A phenylalanine stands out among the alanines and valines along one helix of the target, a DUF1440 domain-containing protein from Oxalobacteraceae. This mostly nonpolar stretch has positively charged residues near both ends.

Target sequence: MKAFPLALRHGALSGSLASILSAAALAACGKRETGSMFAAVNAISHWLWGDRAALRDEPSFRHTALGYAIHHASGMFWGVLFERYVSRILDRKKVAPTLAAAAGATAVACFVDYQLTPHRLQPGYEMRLSRPALLLVYGAFGAGLAAGAWWLRRR

The binder is an 80-residue minibinder that meets the target with two helices.

Starting sequence: SEEQETEGELVDWQILLELALIVAALAELAYQAAIDRGKSPDDIAFARALLRVAQRHVRAYRRIIRRTRRKLRRVRRAEQ

All structures and binding outcomes here come from a model that predicts protein structure, and none is measured in the laboratory. Each design is made from and compared with the parent sequence, meaning the best one so far. Mutations always refer to the binder.

## Design 1: Proline in helix 1

What happens when R37P replaces an arginine with proline? The mutation is predicted to diminish binding, and the parent sequence stays. Binder R37 only grazes target Q115, and P37 has no lasting contact with the target. So little contact is lost that the cost may lie in the backbone, since proline lacks the amide hydrogen that helps hold a helix together.

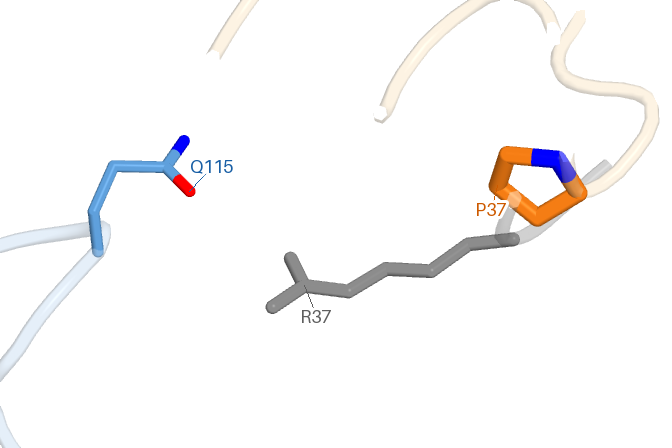
R37P near target Q115, with the old side chain in gray, the new one in orange and the target in blue. These views use one predicted model apiece and draw its polar contacts as dashes; only those that persist from model to model count as bonds in the text.

## Design 2: A shorter side chain

How does L26V fare? It is predicted to diminish binding sharply and is dropped. In helix 1, binder L26 rests against the target's phenylalanine, F111. With valine there, the model cannot place the binder reliably. Valine is shorter and less suited to a helix, so it may fail to reach the ring or may unsettle the helix beside it.

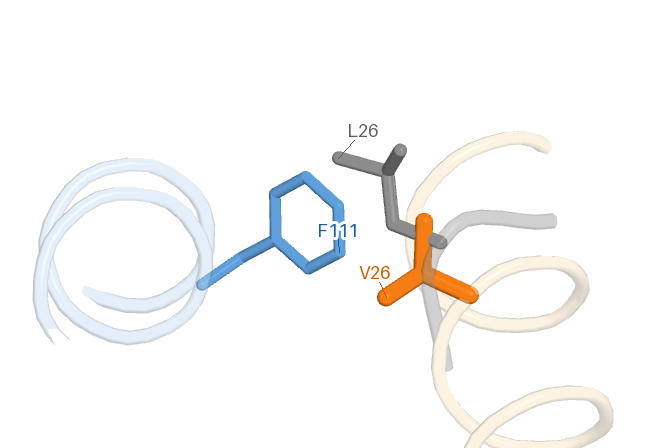
L26V beside target F111.

## Design 3: Removing a methyl group

What does A30G do? It is predicted to boost binding and enters the parent sequence. Alanine and glycine at this helix 1 position both just brush target Q115. Nearby, however, binder L26 gains a backbone hydrogen bond to target Q115, and binder A27 settles against target F111. In this sequence, glycine may let the helix sit a little closer.

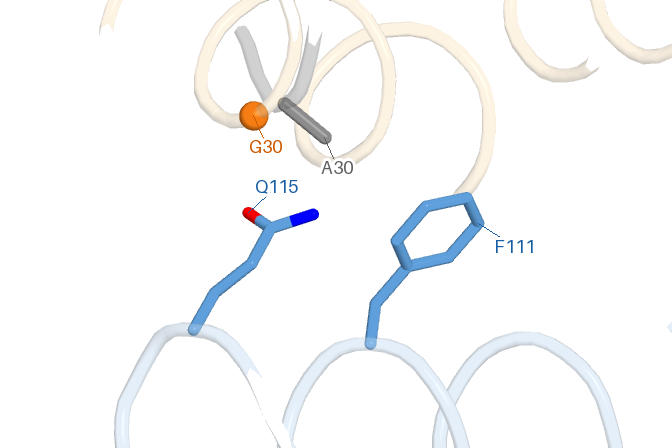
A30G with target F111 and Q115.

## Design 4: Changes across both helices

What comes of D12Q + L19V + L26S + F46Y? The set is predicted to diminish binding severely, and none of it is kept. In the parent sequence, binder D12 forms salt bridges with target R88 and R92 and touches I89. Binder L19 lies on target G104, binder L26 meets target F111 and Q115, and binder F46 covers target R131 and L135.

The variant has no trustworthy placement, so its contacts are unknown. Removing a negative charge and putting a small polar serine opposite an aromatic ring are both plausible costs, but the mutations' effects cannot be separated.

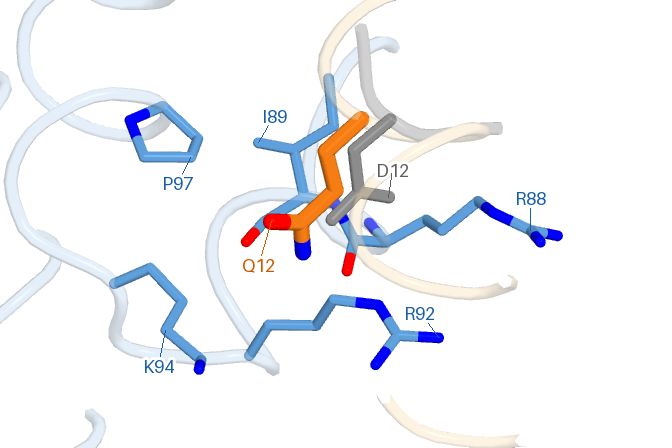
D12Q, with the variant overlaid on the parent's pose, among target R88, I89, R92, K94 and P97.

## Design 5: A shorter acid

Does trimming glutamate to aspartate with E9D matter? The model predicts a boost to binding, and the mutation is carried forward. Near the start of helix 1, binder E9 forms a salt bridge with target K94. D9 pairs with both K94 and R92 of the target, while binder G8 gains a backbone hydrogen bond to that arginine. The shorter side chain probably holds its charge in a better place between the basic residues.

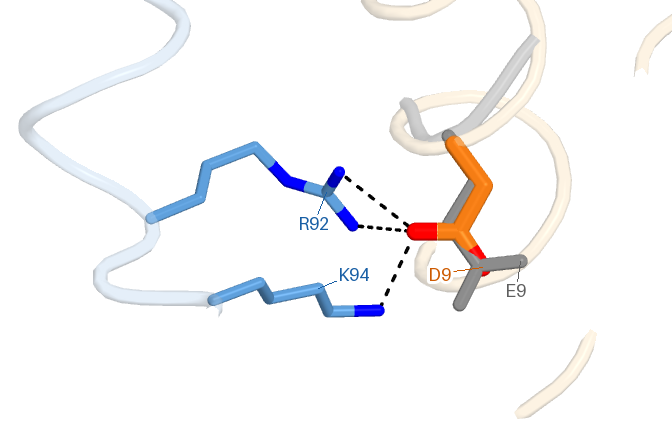
E9D with target R92 and K94.

## Design 6: A larger ring

What is the effect of F46W? Predicted binding stays about level, so the parent sequence keeps phenylalanine. From helix 2, either ring lies against target R131 and L135, and the larger one finds no new partner.

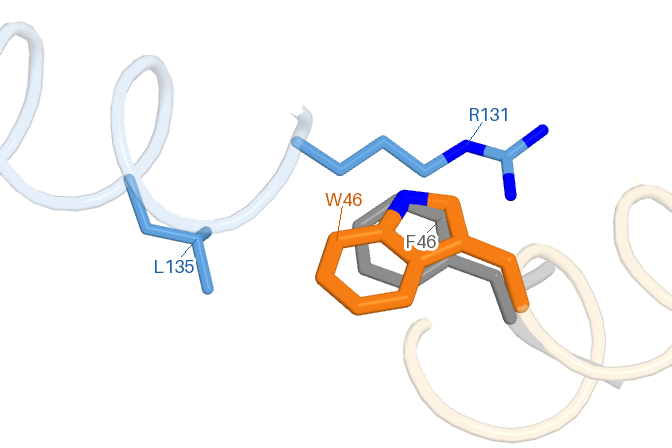
F46W beside target R131 and L135.

## Design 7: Size and charge together

How does L16V + G30A + A33R + F46W compare? Together these are predicted to boost binding, and the design becomes the parent sequence, undoing A30G.

Binder A33 has no stable contact, whereas R33 lies along target Q115 and hydrogen bonds to its side chain and backbone. The restored binder A30 sits against target F111 and Q115. Binder V16 retains leucine's contacts with target P97 and A100 but gives up I89 and A101, and binder W46 stays on target R131 and L135. Elsewhere, binder L19 and Y61 pick up target A101 and A100, respectively. Binder W13 leaves target A100, and binder L26 loses its backbone hydrogen bond to target Q115.

Arginine's long reach and hydrogen bond donors offer an appealing explanation, but A33R is not tested alone, so the credit belongs to the set.

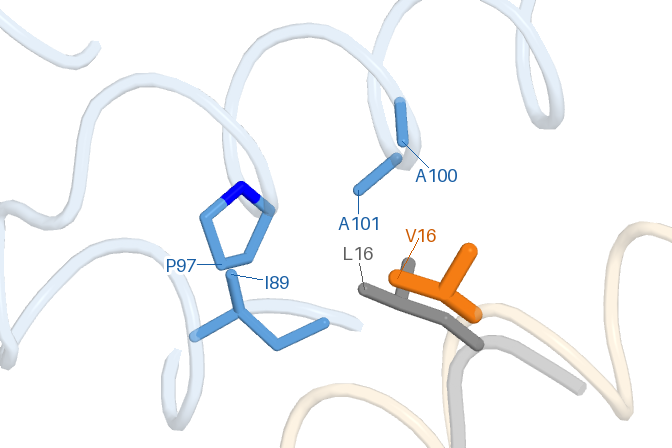
L16V among target I89, P97, A100 and A101.

## Design 8: An acid facing arginine

What follows from adding a charge with V11E? Binding is predicted to hold steady, and the mutation is not adopted. Binder V11, in helix 1, leans on target R88, while E11 forms a salt bridge with it. The ion pair may be worth about as much as the packing it replaces, since water competes for both charges.

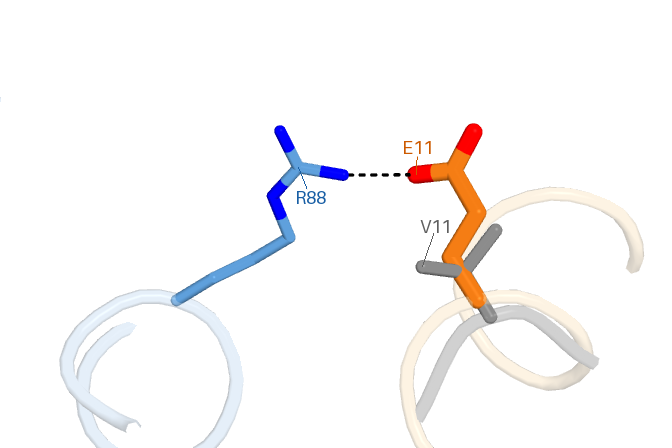
V11E next to target R88.

## Design 9: An aromatic in helix 1

Does I22Y alter the picture? It is predicted neither to boost nor to diminish binding appreciably, so isoleucine remains. Binder I22 scarcely reaches target V108, and Y22 makes fuller contact with it. The contacts do not explain why this brings no gain.

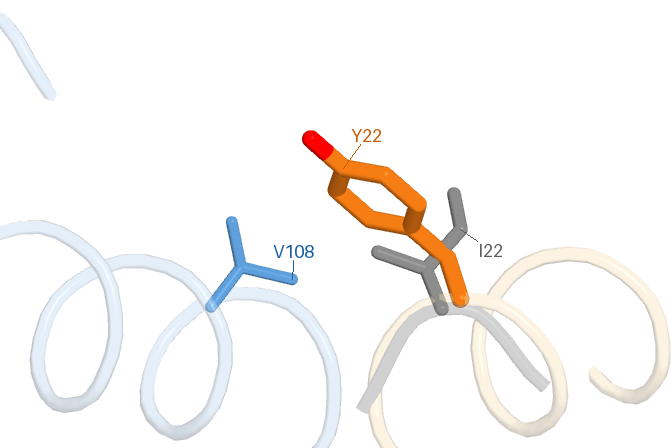
I22Y beside target V108.

## Design 10: Moving a branch

Where does L19I leave the design? Predicted binding is much the same, and leucine stays. Binder L19, in helix 1, touches target A101, while I19 also meets target Y85 and G104. Binder E5 meanwhile loses its backbone hydrogen bond to target R92, which may offset the added packing.

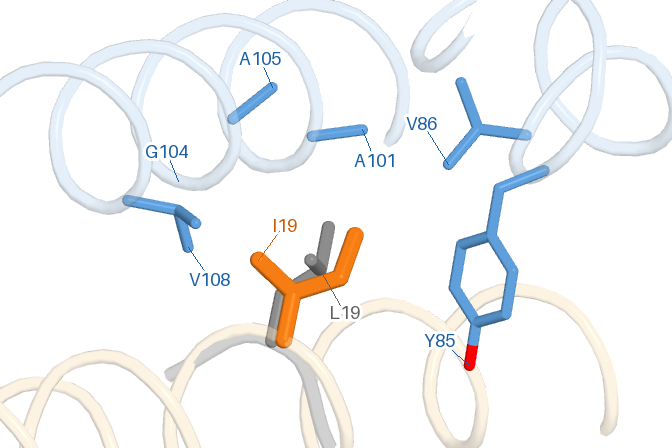
L19I among target Y85, V86, A101, G104, A105 and V108.

## Design 11: Lysine facing a ring

How does the interface respond to L50K? The model predicts little change in binding, and the parent sequence stands. Both side chains reach from helix 2 to target F111, lysine presumably using its hydrocarbon stem as leucine would. Binder R33 loses its hydrogen bond to the side chain of target Q115 without evident cost.

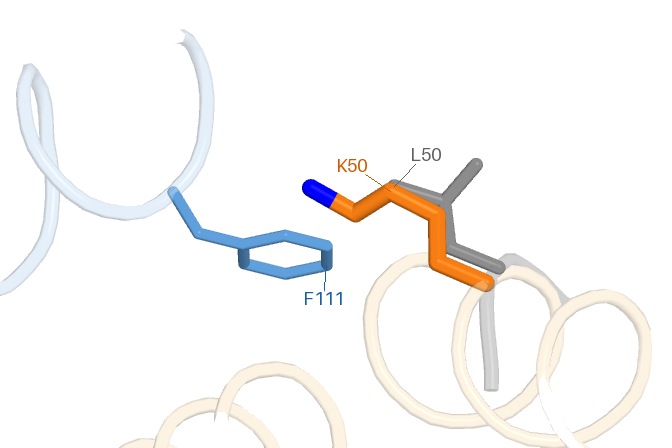
L50K beside target F111.

## Design 12: Charges and nonpolar swaps

What does E7K + D12H + L19I + Y61F bring? This combination is predicted to diminish binding greatly and is set aside. The binder shifts on the target. Binder D12 touches target I89 and forms a salt bridge with R92, whereas H12 lies against target K94 and P97. Neither E7 nor K7 of the binder holds a contact. Binder I19 adds target A100 to leucine's A101, while binder F61 loses tyrosine's contact with A100.

Binder E5 also loses its links to target R92 and K94, and binder D9 its salt bridge to R92. New contacts from binder I15, V16 and L29 to target R92, A96 and F111, respectively, do not compensate. Since L19I alone is neutral, the loss of negative charge near the target's basic patch is a likely cause, though Y61F may contribute.

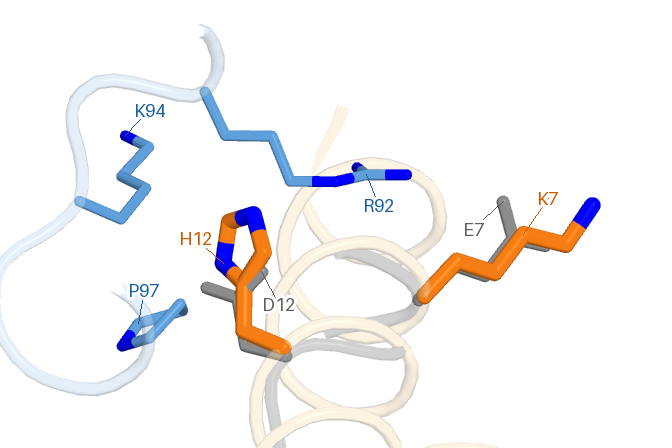
D12H + E7K, with the old binder overlaid on the new pose, near target R92, K94 and P97.

## Design 13: From acid to amide

What if E5Q removes a charge at the start of helix 1? It is predicted to leave binding essentially unchanged and is not kept. Binder Q5 loses glutamate's salt bridge to target K94 but preserves the backbone hydrogen bond to target R92. Binder D9 also pairs with that lysine, which may make the charge dispensable.

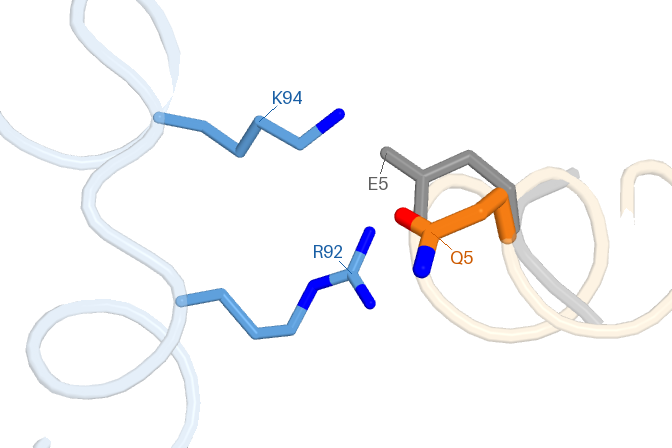
E5Q with target R92 and K94.

## Design 14: From leucine to alanine

Does L29A make a difference? Hardly any to predicted binding, so the parent sequence is retained. Binder L29, in helix 1, only skims target L116, and A29 has no regular partner. Binder R33 loses its hydrogen bond to the backbone of target Q115, apparently a tolerable loss.

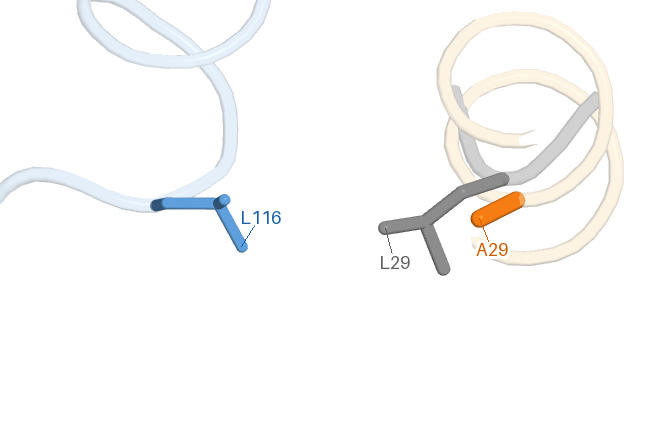
L29A near target L116.

## Design 15: Exchanging basic residues

How does R33K turn out? Binding is expected to stay about where it is, and arginine remains. Binder K33 keeps the hydrogen bond to the backbone of target Q115 but lacks arginine's packing and side-chain hydrogen bond there. Those extra contacts seem to add little.

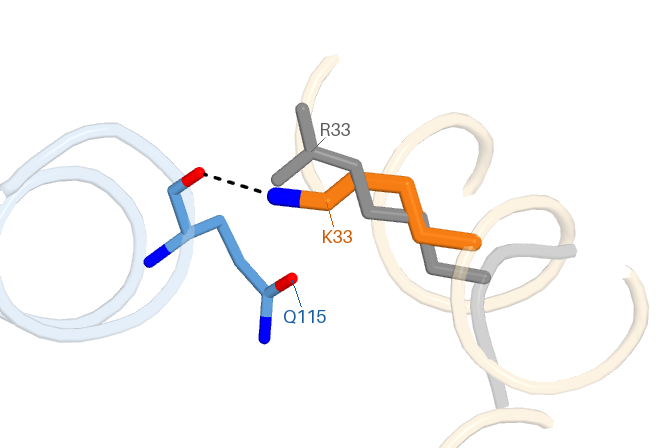
R33K beside target Q115.

## Design 16: From acid to hydroxyl

What results from D43T in helix 2? The prediction is for similar binding, and the mutation is left out. The salt bridge from binder D43 to target R131 becomes a hydrogen bond from T43, suggesting that a neutral polar partner serves this arginine about as well.

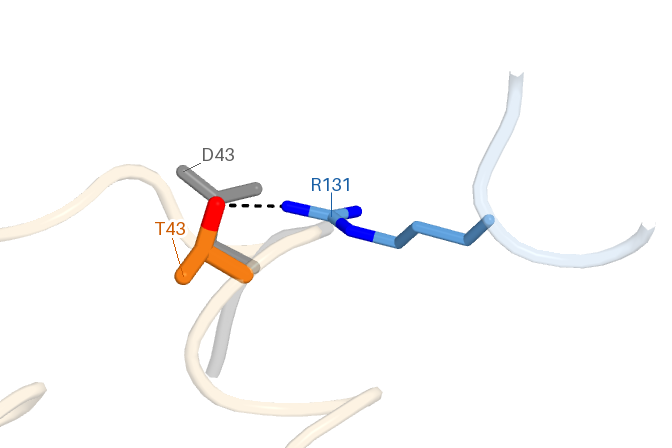
D43T beside target R131.

## The best design and what the target favors

Design 7 is the best overall and is predicted to bind far better than the start. It differs from the starting sequence by E9D + L16V + A33R + F46W.

Final sequence: SEEQETEGDLVDWQIVLELALIVAALAELAYQRAIDRGKSPDDIAWARALLRVAQRHVRAYRRIIRRTRRKLRRVRRAEQ

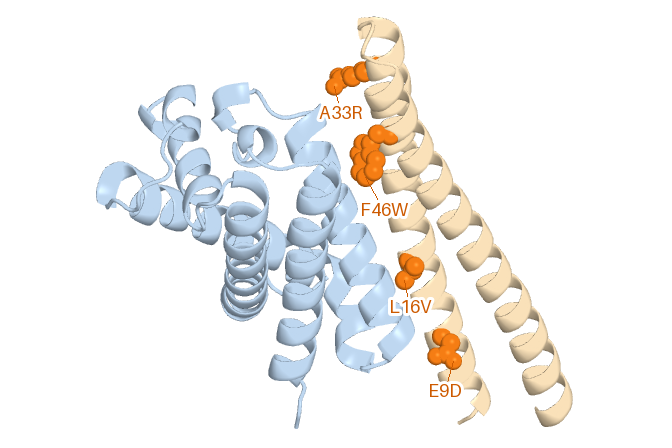
The whole final complex, with the target in pale blue, the binder in pale orange and the side chains that differ from the start as orange spheres.

The predictions favor an acidic start to helix 1, facing target R92 and K94. Aspartate is preferred to glutamate at binder position 9, and binder D12 is worth keeping, although it is only ever changed alongside other residues. Charge at binder positions 5 and 11 appears optional.

Through the middle, they favor nonpolar binder residues. W13, I15, V16, L19, V23 and Y61 cover the target from I89 to A107, while binder L26, A27, A30 and L50 gather around target F111. Leucine at binder position 26 has the clearest support. Position 30 is small in every favored design, and position 50 also accepts lysine.

At the far end, the predictions suit a long hydrogen bond donor at binder position 33 for target Q115, an acid or hydroxyl at 43 for target R131, and an aromatic ring at 46 for target R131 and L135. Extra bulk at binder position 22 or 46 brings no predicted gain alone. The changes to avoid are valine at binder position 26, proline at 37, and combinations that strip negative charge from the region facing the target's basic patch.